# Minibinder design against an IS1 family transposase

The target was an IS1 family transposase from Cyanophyceae, or possibly one domain of it.

Target sequence: MKCPHCGSEQSQKNGHRRGKQNYRCKNCSRQFIETYVHRGYSDDTRQICTRMYHSGLTLREIEGLTGISHSTIYNWAKQEGLLPNVPKENLTSDDSDSG

Starting binder: NLKQLRQELIDALVDLVVEAVKKYRELRKLGMKKEYRRARRRVRRALQKIIRKLSSKEPKELIKALKKRLRGIIKKIKEVRKQNQ

All structures and binding changes here were predicted by computation rather than measured.

## Helices 1 and 2 against the target's nonpolar patch

Design 1, Gln7Tyr/Asp11Trp/Val18Trp, was predicted to bind about as well as the starting incumbent, which stayed. Tyr7 lay against target Gln47 and hydrogen-bonded to target Asp43. Trp11 replaced a salt bridge to target Arg51 with packing on Arg51 and His54, while Trp18 traded target Met52 for Gly56. The new aromatic contacts may only have offset those given up.

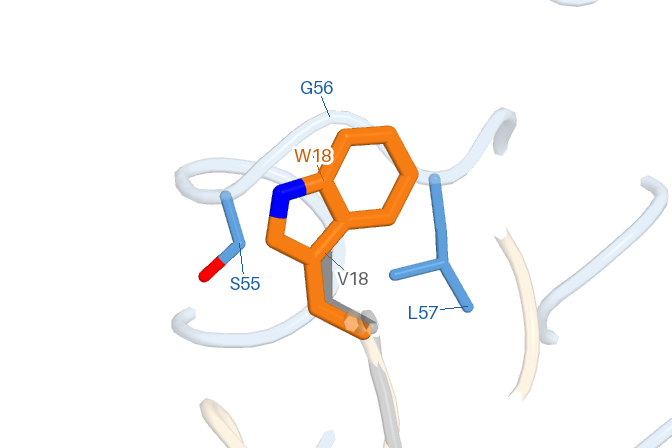
Val18Trp with target Ser55, Gly56 and Leu57, the old binder overlaid on the new pose; old side chains are gray, new ones orange and target residues blue. Here and below, any dashes link polar atoms that lie close in one sampled model; the description keeps to bonds found in a majority of the models.

Ile10Tyr/Val43Met, design 2, was computed to be roughly neutral and was not kept. Ile10 had rested on target Asp44, whereas Tyr10 also hydrogen-bonded to it and reached the target's Gln47, Ile48 and Arg51. Met43, however, only grazed target Leu65, which Val43 had packed against.

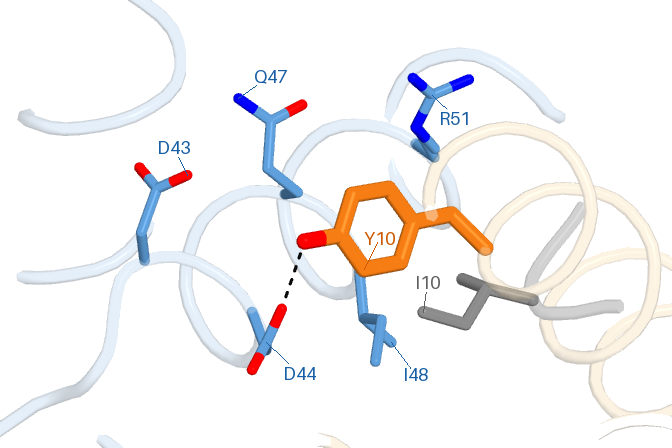
Ile10Tyr with target Asp43, Asp44, Gln47, Ile48 and Arg51.

Design 3, Ile10Tyr/Val43Trp, was a poorer predicted binder than the incumbent. Tyr10 behaved as before, and only position 43 differed from design 2. Trp43 touched target Leu65, but binder Val14 lost target Ile48, suggesting that the bulky ring disturbed the fit more than flexible methionine had.

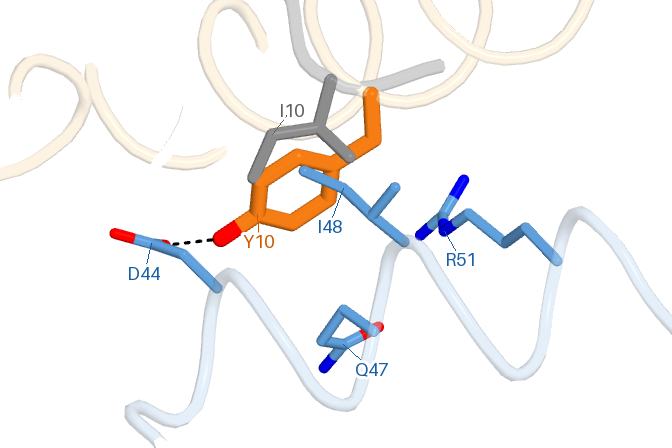
Ile10Tyr with target Asp44, Gln47, Ile48 and Arg51.

In design 4, Arg6Trp/Val21Tyr/Leu47Gln was predicted to destabilize the complex severely. The binder could not be placed reliably, so its new contacts were unknown. The edits removed a salt bridge to target Asp44, enlarged the side chain facing target Leu57, and put a polar amide where leucine had met the target's Met52, Leu65 and Thr66. Any of these could have been costly.

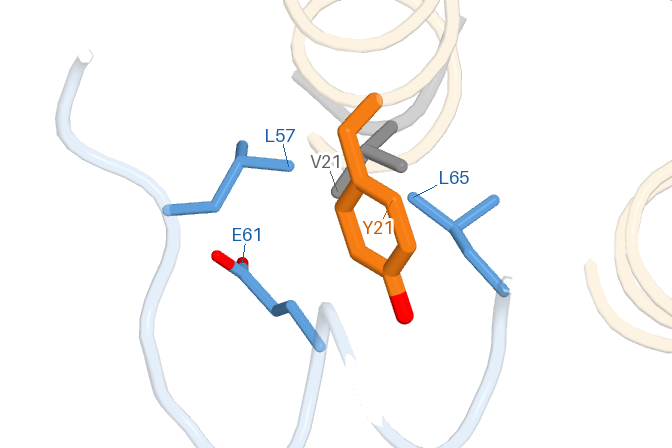
Val21Tyr with target Leu57, Glu61 and Leu65.

Design 5, Ile10Arg/Leu47Phe/Leu54Tyr, was expected neither to help nor to hurt, and the incumbent stayed. Arg10 formed a salt bridge with target Asp44, and Phe47 added target Ile48 to leucine's contacts. Tyr54 lost the hold Leu54 had on target Asp44 and Thr45, so gains and losses may have cancelled.

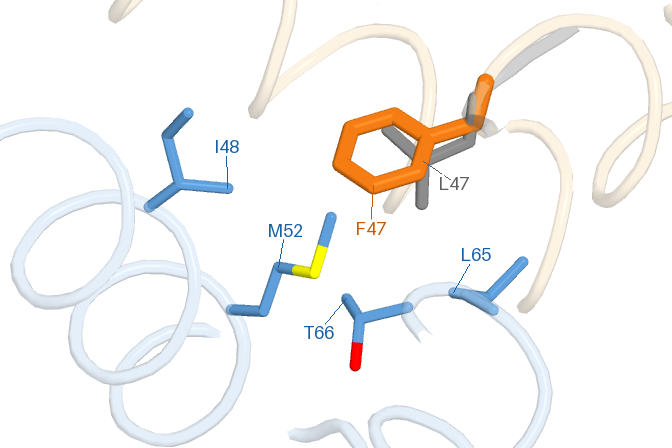
Leu47Phe with target Ile48, Met52, Leu65 and Thr66, the old binder overlaid on the new pose.

Val14Ile/Ala39Gly/Ile51Leu left predicted binding essentially unchanged in design 6 and was not adopted. Ile14 kept the target's Ile48 and Arg51 but lost Met52. Leu51 met target Thr45 and Thr66 as isoleucine had, and binder position 39 had no lasting contact in either form.

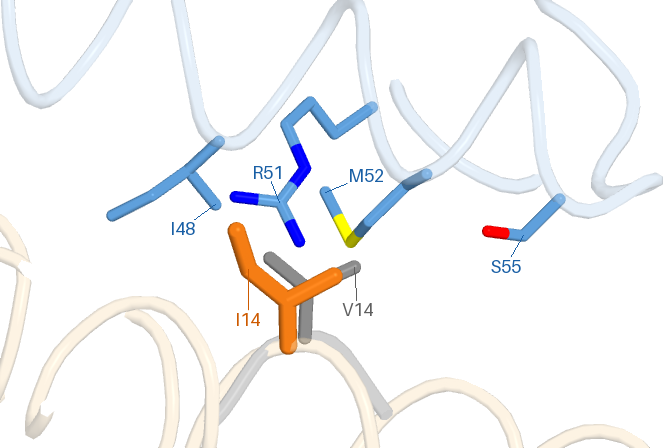
Val14Ile with target Ile48, Arg51, Met52 and Ser55.

Design 7, Val18Thr/Arg40Lys/Val43Tyr, was computed to be highly unfavorable. No dependable binding arrangement emerged. Threonine brought a hydroxyl to where Val18 had packed on the target's Met52, Ser55 and Leu57, and tyrosine added bulk where tryptophan had been poorly tolerated. Either seemed a likelier cause than the charge-preserving edit at 40.

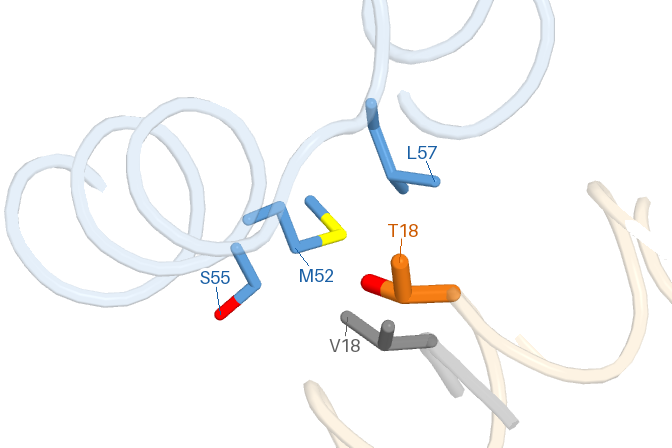
Val18Thr with target Met52, Ser55 and Leu57, the variant overlaid on the earlier pose.

Design 8, Leu47Phe/Lys82Arg, was predicted to stabilize the complex and became the incumbent. Phe47 again reached target Ile48 as well as Met52, Leu65 and Thr66, a largely nonpolar surface suited to an aromatic ring. Binder Val21 gained target Glu61 and binder Lys22 bonded to the target's Ser55 backbone, although binder Arg6 lost its salt bridge. Position 82 had no stable target contact, making Phe47 the plausible source, but the edits were not separated.

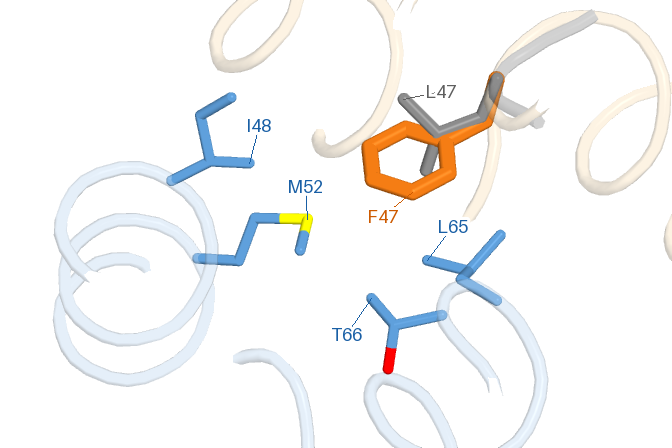
Leu47Phe with target Ile48, Met52, Leu65 and Thr66, the old binder overlaid on the new pose.

## The polar rim and the target's acidic tail

Gln7Thr/Arg28His made design 9 a much poorer predicted binder than the new incumbent. The shorter Thr7 lost glutamine's hydrogen bond to target Gln47. His28 gave up arginine's faint contact with target Asp94 and Asp95, and probably its positive charge near that acidic tail too.

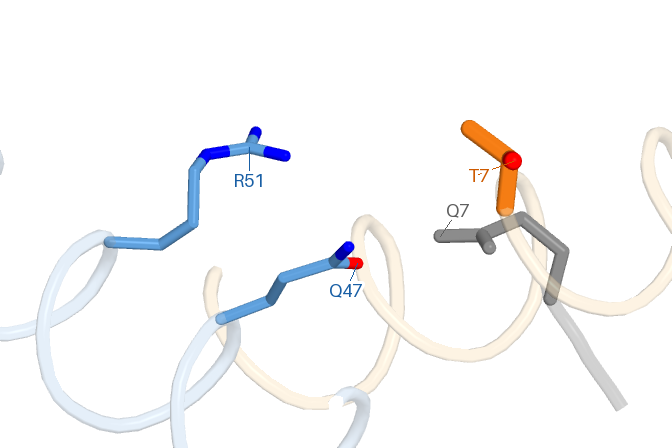
Gln7Thr with target Gln47 and Arg51.

Design 10, Arg28Tyr/Arg40Tyr/Val43Arg, was expected to hurt considerably. Tyr40 bonded to the target backbone at Arg60 and Glu61, but Tyr28 had no lasting partner and Arg43 merely brushed target Leu65. Binder Gln48 also lost its hydrogen bond to that leucine's backbone. Removing the arginines near the tail may have outweighed the new bonds.

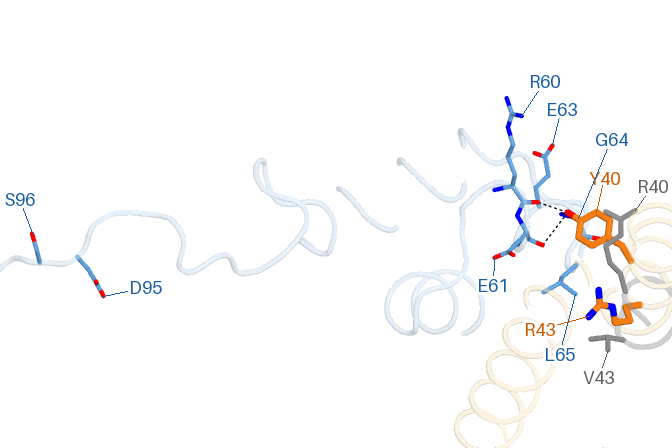
Arg40Tyr/Val43Arg with target Arg60, Glu61, Gly64, Leu65 and Asp95.

Design 11, Leu2Asn/Tyr36Arg/Phe47Leu, was predicted to destabilize the complex. Leu47 failed to reach target Ile48, and binder Val17, Val21 and Leu54 lost packing too. Neither Asn2 nor Arg36 held a target contact. This fitted a preference for phenylalanine at 47 without isolating it.

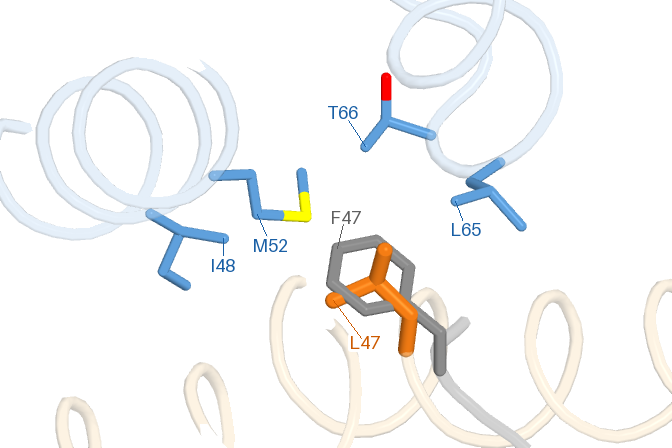
Phe47Leu with target Ile48, Met52, Leu65 and Thr66.

Arg6Glu/Arg40Leu, design 12, was computed to be strongly unfavorable. Glu6 placed a negative charge close to target Asp44, where repulsion was likely. Leu40 exchanged arginine's light contact with target Asp95 and Asp97 for a glancing one with Leu65, and binder Gln48 again lost its backbone bond.

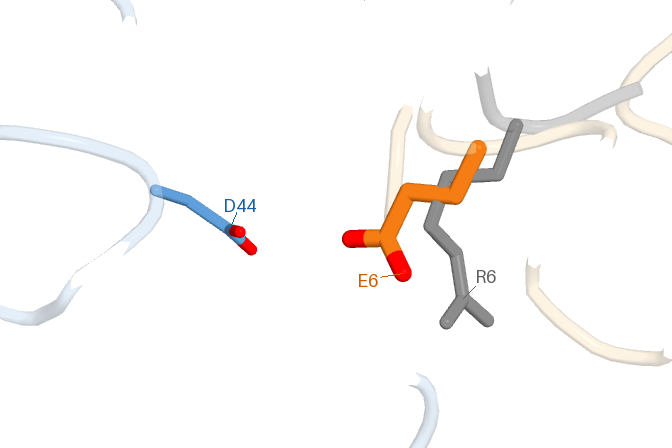
Arg6Glu with target Asp44, the old binder overlaid on the new pose.

Design 13, Arg6Gln/Arg25Lys/Lys33Met, was a far poorer predicted binder. Gln6 hydrogen-bonded to target Asp44, and binder position 33 remained unengaged. Lys25 kept the salt bridge to target Glu61 but lost the bond to the target's Gly56 backbone, while binder Val18 slipped off target Met52 and Ser55. Arginine's broad guanidinium group may have been needed to hold both partners.

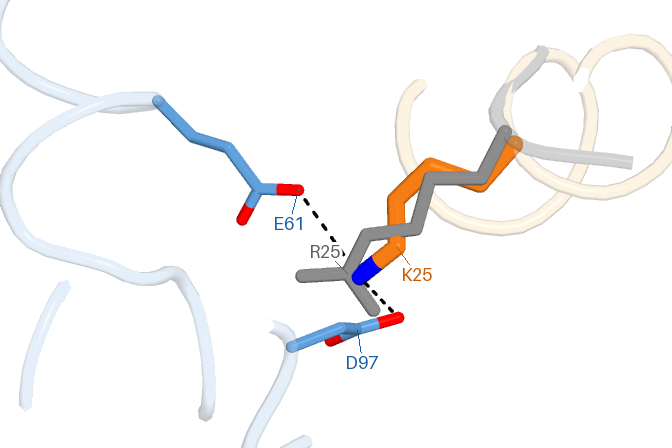
Arg25Lys with target Glu61 and Asp97, the old binder overlaid on the new pose.

In design 14, Arg40Val/Gln48Ala was expected to hurt substantially. Val40 packed on target Leu65, as did binder Val21 and Val43. Yet the charge near the tail was gone, and Ala48 lacked glutamine's hydrogen bond to the target's Leu65 backbone. The added nonpolar contact apparently did not compensate.

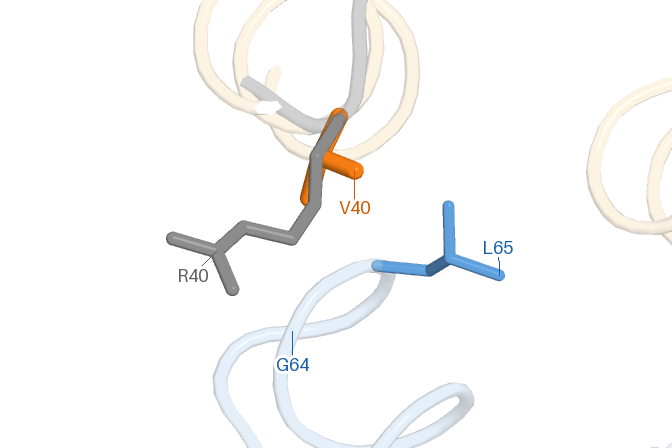
Arg40Val with target Gly64 and Leu65, the old binder overlaid on the new pose.

Design 15, Arg28Lys/Arg40Lys, was computed to make little difference, so the incumbent remained. Neither lysine kept the arginines' faint contacts with the tail. Set beside designs 9, 10, 12 and 14, this suggested that positive charge mattered here more than a specific contact, though those designs also carried other edits.

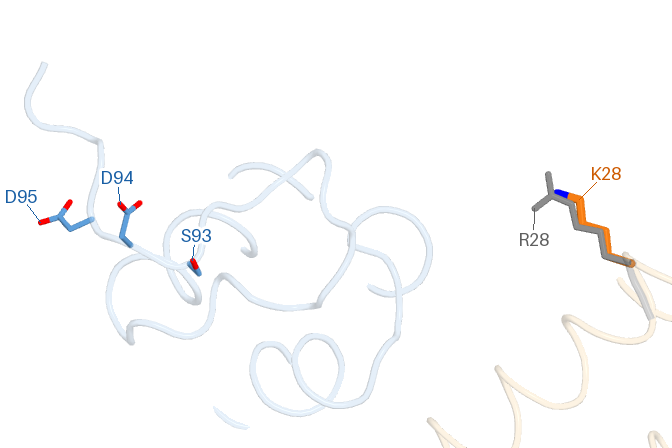
Arg28Lys with target Ser93, Asp94 and Asp95.

Gln7Glu/Val17Tyr was predicted to destabilize the complex greatly in design 16. Glu7 swapped the hydrogen bond to target Gln47 for a salt bridge with target Arg51, and Tyr17 lay on target Met52 where valine had touched Leu65. Binder Gln48 and Leu54 lost contacts, perhaps because the larger ring shifted the fit.

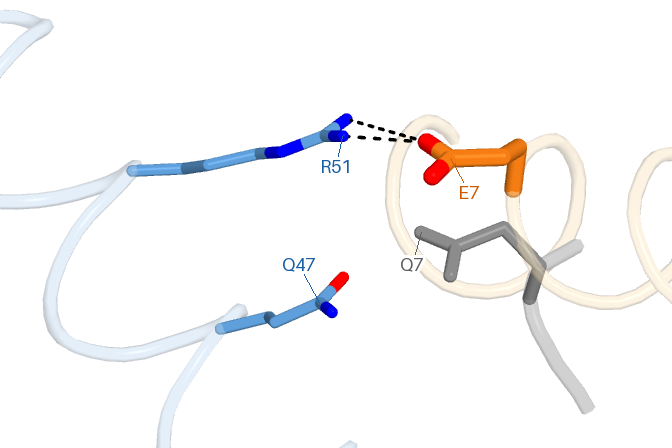
Gln7Glu with target Gln47 and Arg51, the old binder overlaid on the new pose.

## Helix 2 beside target Gly64 and Leu65

Design 17, Gln7Leu/Arg44Asn, was computed to be very unfavorable. Leu7 could not hydrogen-bond through its side chain and scarcely reached target Gln47. Asn44 touched target Gly64 instead of Leu65 and lacked arginine's charge, while binder Lys22 lost its bond to the target's Ser55 backbone. Either edit could have contributed.

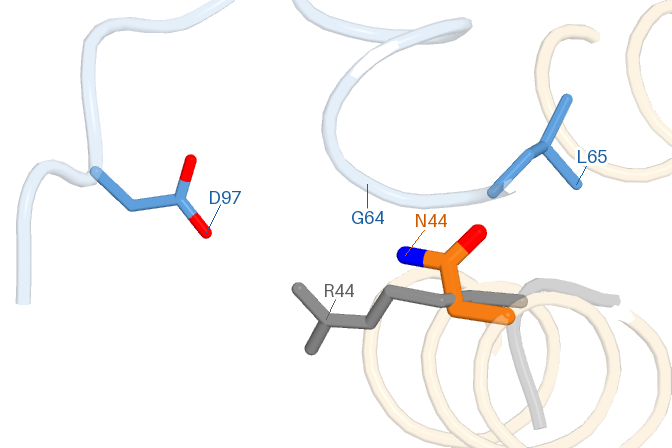
Arg44Asn with target Gly64, Leu65 and Asp97.

Design 18, Arg44Lys/Ile51Met/Lys76Glu, was a better predicted binder and became the incumbent. Lys44 kept arginine's packing on target Leu65 and added packing and a backbone hydrogen bond at target Gly64. Flexible Met51 settled against target Thr45 and Ile48, which isoleucine had only skimmed. Binder position 76 had no persistent contact either way. Both interface edits looked useful, but their shares were unknown.

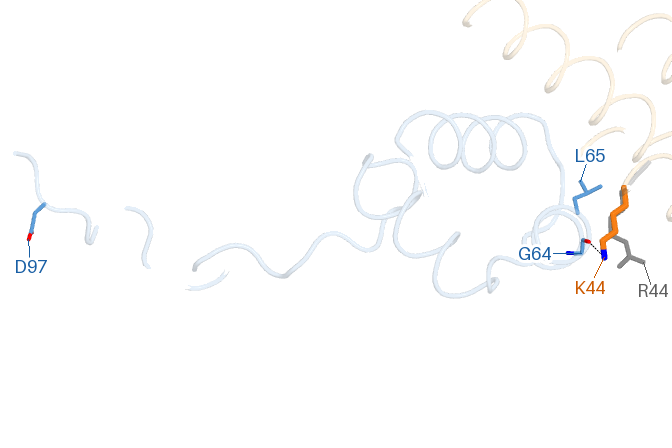
Arg44Lys with target Gly64, Leu65 and Asp97.

Design 19, Val14Ile/Phe47Leu, was expected to hurt badly relative to that incumbent and was discarded. Ile14 kept valine's contacts with target Ile48 and Arg51, but Leu47 lost target Ile48 and Thr66, and binder Lys44 lost its backbone bond. Since Ile14 had been tolerated in design 6, loss of the ring was the likelier cause.

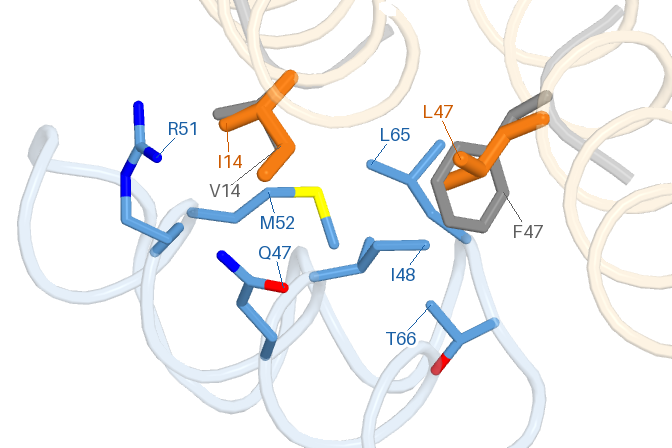
Val14Ile/Phe47Leu with target Gln47, Ile48, Arg51, Met52, Leu65 and Thr66.

## The interface as a whole

Design 18 was the best overall, carrying Arg44Lys/Leu47Phe/Ile51Met/Lys76Glu/Lys82Arg. It was a far better predicted binder than the start, with a confidently modelled interface.

Final binder: NLKQLRQELIDALVDLVVEAVKKYRELRKLGMKKEYRRARRRVKRAFQKIMRKLSSKEPKELIKALKKRLRGIIKEIKEVRRQNQ

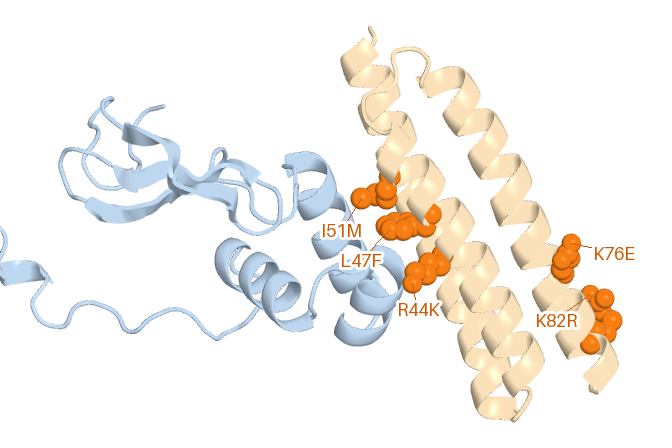
The final complex, with the target pale blue, the binder pale orange and side chains that differ from the start as orange spheres.

The predictions favored a nonpolar center, with binder Phe47 spanning the target's Ile48, Met52, Leu65 and Thr66. Binder Ile10, Val14, Met51 and Leu54 gathered around target Ile48, while binder Val18 and Val21 covered target Leu57.

At the rim, they favored side chains with enough reach to form polar bonds. Binder Gln7 met target Gln47, and binder Asp11 paired with target Arg51. Binder Arg25 linked target Glu61 and the Gly56 backbone, while binder Lys22, Lys44 and Gln48 bonded to the target backbone at Ser55, Gly64 and Leu65, respectively. Either arginine or lysine appeared to serve at binder positions 28 and 40.

The predictions argued against large aromatics at binder positions 17, 21 and 43, polar residues at 18 and 47, and an acid at 6. They also disfavored threonine, glutamate or leucine at 7, lysine at 25, and loss of charge near the target's tail. Because edits came in groups, most of these preferences remained inferences, and extra contacts alone often brought no predicted gain.